# A helical minibinder against a Kaistella T9SS protein

The binder covers a patch of β-strands and adjoining loops on a T9SS type A sorting domain-containing protein from Kaistella. This surface mixes nonpolar side chains with lysines and small polar residues.

Target sequence: MALDNIKVYENVLATQNATKSTLKFYPNPVKDILTISDVKEISSYTIFDISGKKVLSNSAKTSKLELNVSQLKPGMYVVKANSDGVLKTFKFIKK

Starting minibinder, 85 residues: PSSRELYEIAKIARERLRKEGIYSVSTYTLYNLLVILFDEESEDIERELDEFVEDLEEYPEASPRIVRIWVIIREAVREWLRLRQ

Co-folded model of the target and the binder:
Amino acid sequence: MALDNIKVYENVLATQNATKSTLKFYPNPVKDILTISDVKEISSYTIFDISGKKVLSNSAKTSKLELNVSQLKPGMYVVKANSDGVLKTFKFIKK
Amino acid sequence: PSSRELYEIAKIARERLRKEGIYSVSTYTLYNLLVILFDEESEDIERELDEFVEDLEEYPEASPRIVRIWVIIREAVREWLRLRQ
Repeated sequence: MALDNIKVYENVLATQNATKSTLKFYPNPVKDILTISDVKEISSYTIFDISGKKVLSNSAKTSKLELNVSQLKPGMYVVKANSDGVLKTFKFIKK
Repeated sequence: PSSRELYEIAKIARERLRKEGIYSVSTYTLYNLLVILFDEESEDIERELDEFVEDLEEYPEASPRIVRIWVIIREAVREWLRLRQ
């Protein structure tokens, strides 16, 4: 898989447990502020639109993250968040 | 599914798009869309994709072209699963 502009996440990070996610996000739909919380620390997040474009990405050091999404166009988005080394994926609706 | 398996699904999706007369979407682009939703730890990708596509179809602000691409990706996952029994 030698894709030059996009890297598939490799399993160089140790495998994560198959436990149920404790990550919560609200509100959904969201207008301005998306809250993402977990029992563990969130270290980074990336938001994609449905065409695959990264629309927001940053590091973090908190178990409760409040994201200003007011500038995003209405639509569906996908979030990948790293919580305690576990990559968690969810979708939300921006209204 | 592994990176290799997601790429196999992307190839199936591209073949289906070509049969519908859509030649401008590369296997690489389709693979990139799959990677946004799924990784090696993802389970039951057919159900997850069914739910994702149902939500897209109920939220009409999405581009019809992008929604159609996701519909075809769902069909490719179904075909891939059938081939790998």

All structures and binding effects here are predictions, not laboratory measurements.

Initially, binder helix 2 lies against target Phe48, Ser51, Gly52 and Val78, helix 3 covers target Met76, and helix 4 meets target Ile50. Each trial mutates the parent sequence, meaning the best binder so far. Residues belong to the binder unless marked as the target's.

## Trial 1

What do R4K, Y7L, I36V and L37Y do together? In helix 2, Ile36 rests against target Phe48, Gly52 and Val78, and Leu37 also touches that valine. Arg4 and Tyr7, in helix 1, make no lasting contact.

The variant is far inferior by the score and cannot be placed reliably on the target. Shortening Ile36 while enlarging its neighbour may spoil the nonpolar fit, though no mutation is tested alone.

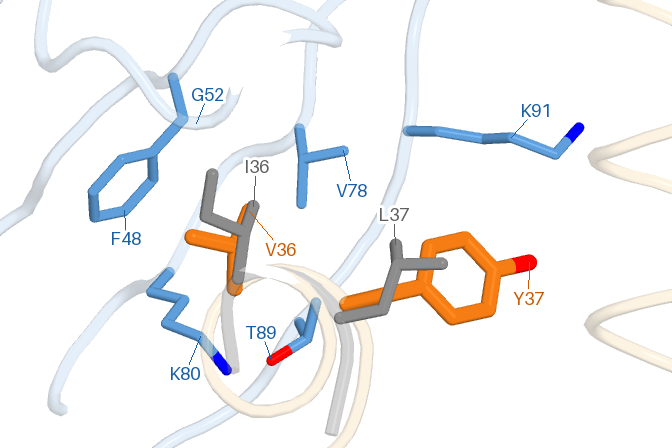
I36V and L37Y near target Phe48, Gly52 and Val78, with old side chains gray, new ones orange and target residues blue. These views use one predicted model apiece and draw its polar contacts as dashes; some don't hold up in repeat predictions, and the text doesn't count them.

## Trial 2

How does the binder respond to R4Q, E40M, E41N and F52K? Only Phe52, in helix 3, has steady contacts, with target Met76, Val78 and Lys91.

The set is predicted to be strongly deleterious, and no dependable binding mode emerges. A likely cause is that Lys52 brings positive charge to a greasy patch beside a target lysine.

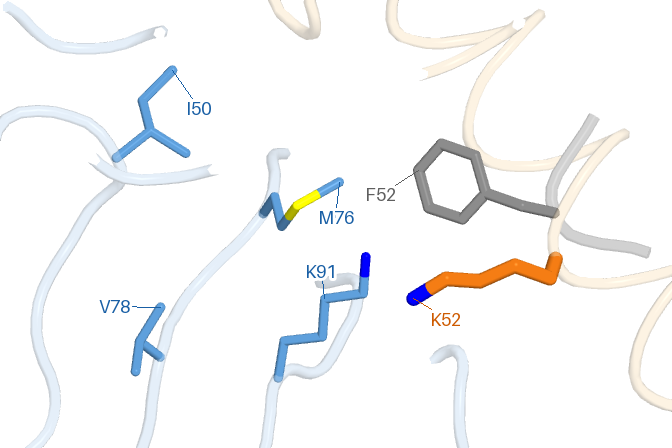
F52K beside target Met76, Val78 and Lys91.

## Trial 3

What follows from L33Y and E40M? Leu33, in helix 2, sits against target Ser51, while loop residue Glu40 has no regular partner.

By the score, this pair is far inferior. Its placement is uncertain, but tyrosine may be too bulky to fit against the target loop.

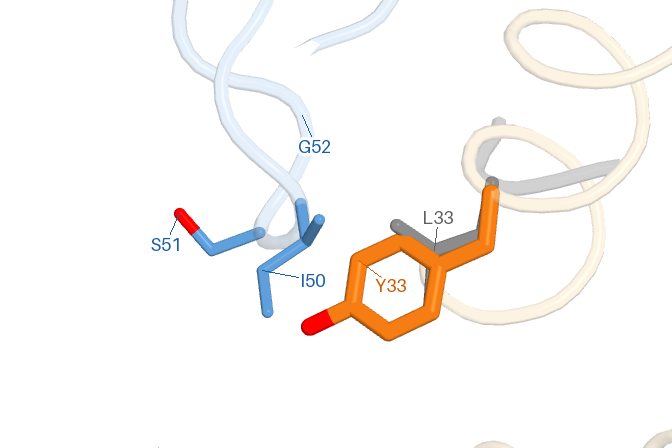
L33Y near target Ile50, Ser51 and Gly52.

## Trial 4

What does F52Y do alone? It adds a hydroxyl to the ring lying against target Met76, Val78 and Lys91.

The mutation is predicted to be deleterious. Tyr52 keeps target Met76 and Lys91 but loses Val78, suggesting that a polar tip prevents the ring from settling into this nonpolar site.

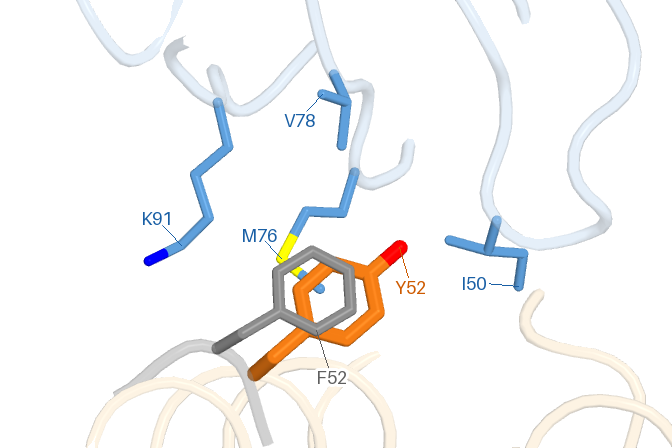
F52Y among target Ile50, Met76, Val78 and Lys91.

## Trial 5

What is the effect of E40Q? It removes a charge from the loop after helix 2, where Glu40 has no steady target contact.

The variant is superior by the score, and E40Q enters the parent sequence. Gln40 has no steady contact either, but new hydrogen bonds join the Phe38 backbone to target Lys80 and Asp39 to target Thr89. Glu61 meets target Pro74, while Leu37 leaves target Val78. Less repulsion within this acidic loop may let it settle along the target strands.

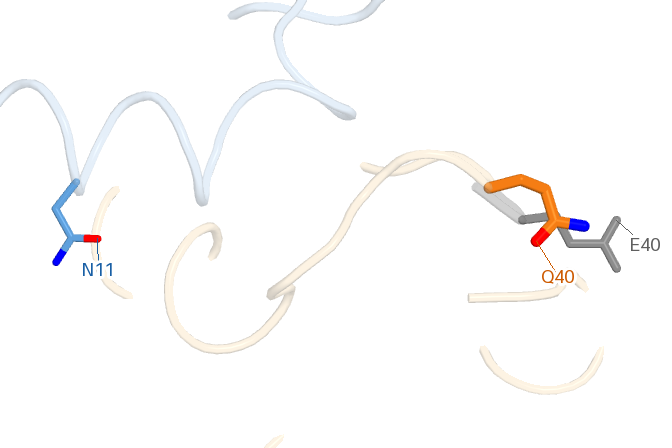
E40Q, shown with target Asn11.

## Trial 6

How do E61R and V71E fare? Loop residue Glu61 leans on target Pro74, whereas Val71, in helix 4, has no lasting contact.

The pair is predicted to be beneficial, and both are carried forward. Arg61 only grazes target Pro74, Glu71 finds no partner, and Glu41 now lies against target Lys88. These contacts do not clearly explain the gain.

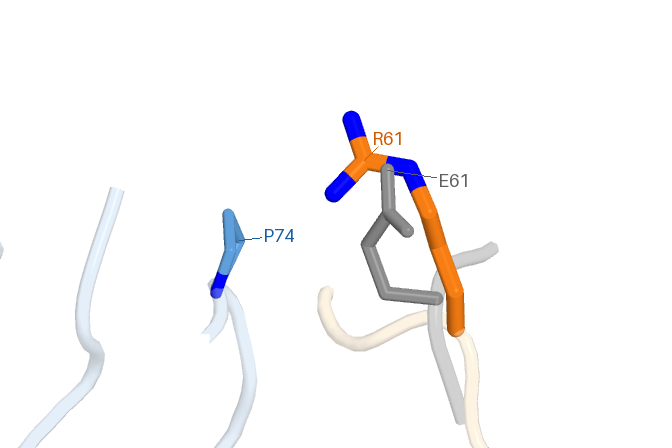
E61R next to target Pro74.

## Trial 7

What happens with D39H, E41D, F52Y and R61I? Asp39 hydrogen-bonds to target Thr89, Glu41 touches target Lys88, Phe52 covers target Met76 and Val78, and Arg61 brushes target Pro74.

The result is far inferior by the score, with no trustworthy placement. F52Y was already unfavorable alone, and replacing Asp39 may add to the cost by breaking its hydrogen bonds.

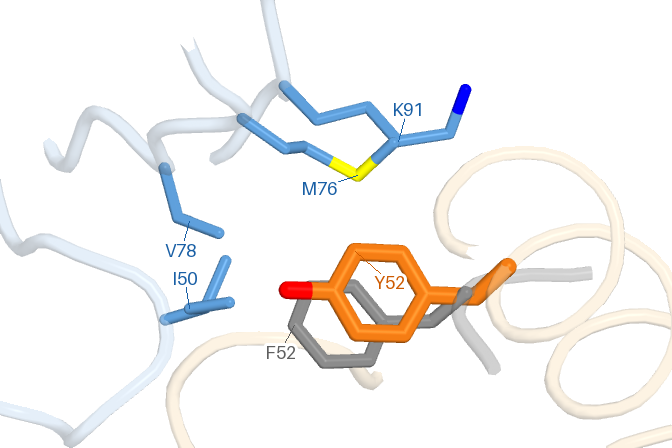
F52Y with target Met76, Val78 and Lys91.

## Trial 8

What comes of E51I, L56V, P60A and I66Q? In helix 3, Glu51 has no steady partner and Leu56 touches target Ile50 and Met76. Loop residue Pro60 meets target Gly75 and Met76, and Ile66, in helix 4, meets target Ile50.

This combination is superior by the score and becomes the parent sequence. Gln66 lies against target Ile50 and Ser51 and hydrogen-bonds to the backbone of that isoleucine. Val56 keeps only target Ile50, Ala60 makes glancing contacts, and Ile51 has no steady ones. The new hydrogen bond may outweigh the lost packing, but the four effects cannot be separated.

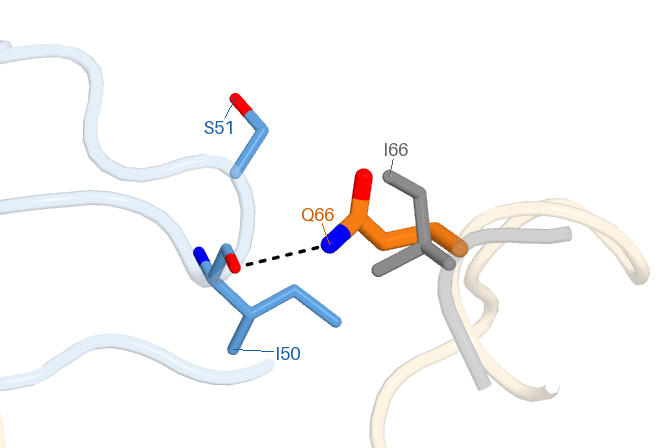
I66Q beside target Ile50 and Ser51.

## Trial 9

What do T29P and L30M do in helix 2? Neither Thr29 nor Leu30 consistently touches the target.

Together they are predicted to be strongly deleterious, leaving the binding mode uncertain. Proline lacks the backbone NH used in helical hydrogen bonds, so it may distort the helix carrying Leu33 and Ile36.

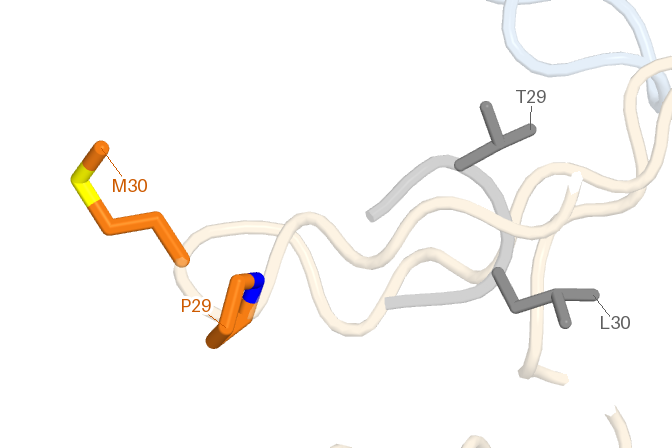
T29P and L30M, with the variant laid onto the earlier design's pose and no target residue close enough to draw.

## Trial 10

How does the design respond to D39A, Q40G, E43V and A60G, all in loops? Asp39 hydrogen-bonds to target Thr89, and Glu43 rests on target Lys20. Gln40 and Ala60 touch the target only lightly.

By the score, the variant is far inferior. The binder shifts, losing the hydrogen bonds to target Thr89, the contact with target Lys20 and Phe38's bond to target Lys80. Alanine cannot replace aspartate's polar group, and glycine may loosen the loops.

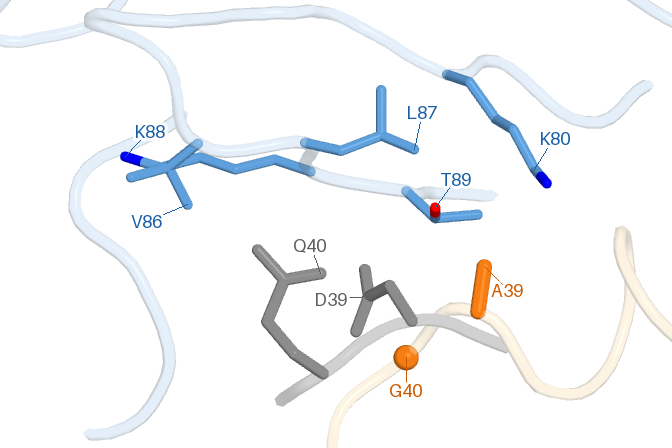
D39A and Q40G near target Lys80, Val86, Leu87 and Thr89.

## Trial 11

What results from Q40G, E41R, Y59F and A60M? Tyr59, in helix 3, lies on target Ile93. The three loop residues make faint contacts, including Glu41 with target Lys20.

A strongly deleterious effect is predicted. The binder moves, Phe59 has no steady contact, and Phe38 and Asp39 lose their hydrogen bonds to the target. Arg41 sits near target Lys20, so charge repulsion may contribute.

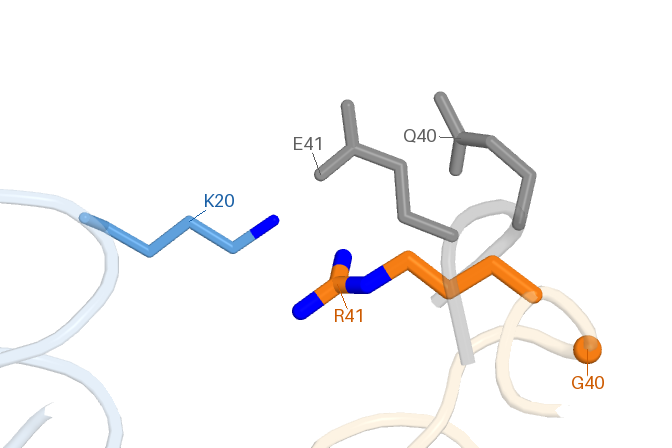
E41R and Q40G with target Lys20, the old binder laid onto the new pose.

## Trial 12

What changes with V35D and S42Y? Val35, in helix 2, hydrogen-bonds through its backbone to target Lys80, while loop residue Ser42 has no regular contact.

The pair is far inferior by the score. Asp35 retains the backbone bond and Tyr42 skims target Lys20, so the contacts explain little. Aspartate may suit the helix less well than a nonpolar residue.

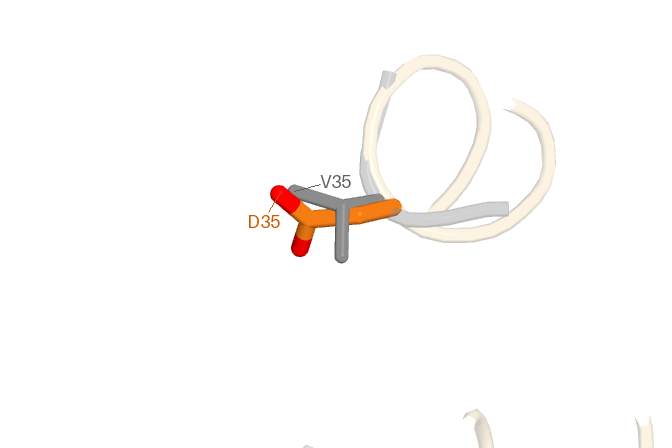
V35D, with the old binder laid onto the new pose and no target residue near enough to show.

## Trial 13

How do I36L, E41Q, Y59M and R61V fare? Ile36 covers target Phe48, Gly52 and Val78, and Glu41 makes only light contacts. Tyr59 meets target Ile93, and Arg61 meets target Pro74.

The set is predicted to be strongly deleterious. Although Met59 adds contacts with target Gly75 and Met76, Leu36 loses target Gly52, the binder shifts, and the Phe38 and Asp39 hydrogen bonds disappear. Isoleucine's branching may matter here, though it is not tested separately.

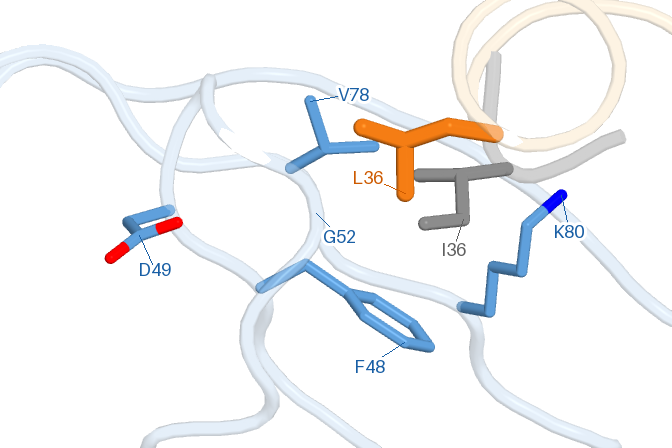
I36L among target Phe48, Gly52, Val78 and Lys80.

## Trial 14

What is the effect of E15R and L30M? Glu15, in helix 1, and Leu30, in helix 2, have no steady target contacts.

This variant is inferior by the score. The new residues also lack such contacts, so the cause may lie within the binder's own fold.

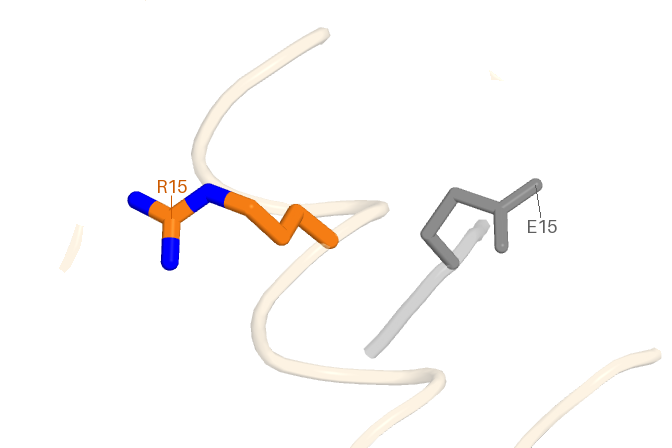
E15R, with no target residue close enough to draw.

## Trial 15

What does T29P do by itself? Thr29 has no lasting target contact but lies one turn before Leu33.

The mutation is predicted to be strongly deleterious. The binder repositions: Leu33 gains target Gly52 as Ile36 loses it, Leu37 regains target Val78, and Val35 and Ile36 lose their backbone bonds to target Lys80. Proline probably disturbs helix 2, and could alone account for trial 9.

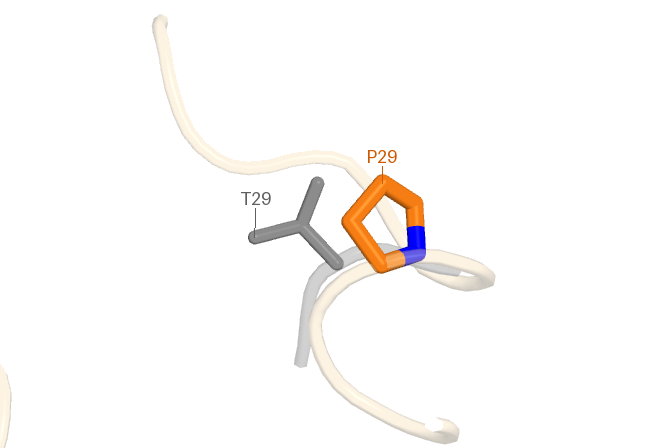
T29P, with the old binder laid onto the new pose and no target residue within drawing range.

## Trial 16

What happens when T29P accompanies I51E, which restores the starting glutamate in helix 3? Neither Thr29 nor Ile51 steadily touches the target.

By the score, the pair is far inferior. The binder shifts, and Ile36 trades target Gly52 for packing against target Lys80. Phe38 loses its bond to that lysine, and Asp39 its bond to the backbone of target Thr89. Proline is the likely cause, leaving the effect of I51E unresolved.

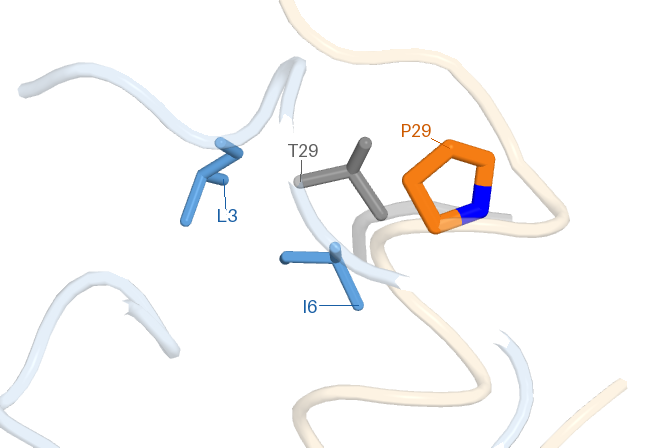
T29P with target Leu3 and Ile6, the old binder laid onto the new pose.

## What the predictions favor

The best design comes from trial 8 and is far superior to the start by the score. It carries E40Q, E51I, L56V, P60A, E61R, I66Q and V71E.

Final sequence: PSSRELYEIAKIARERLRKEGIYSVSTYTLYNLLVILFDQESEDIERELDIFVEDVEEYARASPRQVRIWEIIREAVREWLRLRQ

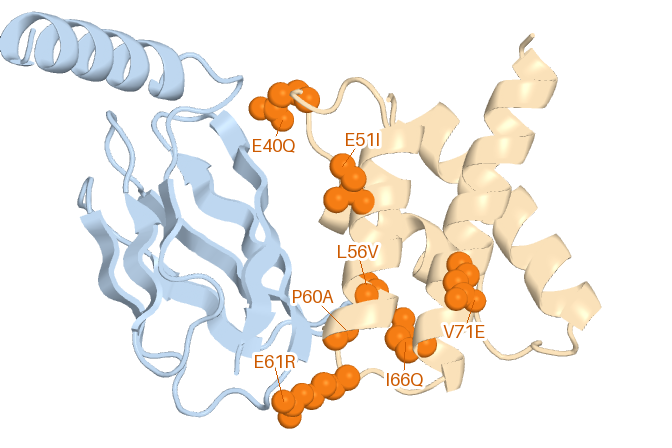
The final complex, with the target pale blue, the binder pale orange and side chains that differ from the start as orange spheres.

The predictions favor a nonpolar centre: isoleucine at binder position 36 against target Phe48, Gly52 and Val78, and phenylalanine at 52 against target Met76, Val78 and Lys91. The aliphatic Leu33 and Val56 cover the target's Ile50–Ser51 loop, while Tyr59 reaches target Ile93.

Around this centre, they favor hydrogen bonds. Gln66 and Trp70 engage the backbone of target Ile50, Asp39 engages target Thr89, and the backbones of Val35, Ile36 and Phe38 hold target Lys80. Neutral glutamine is preferred to glutamate at 40, even without a steady contact.

The clearest things to avoid are proline at 29 and tyrosine at 52, each tested alone. Combined mutations also argue, less firmly, against charge at 35 or 52, bulk at 33, reshaping Ile36, replacing Asp39, glycine at 40, and positive charge near target Lys20.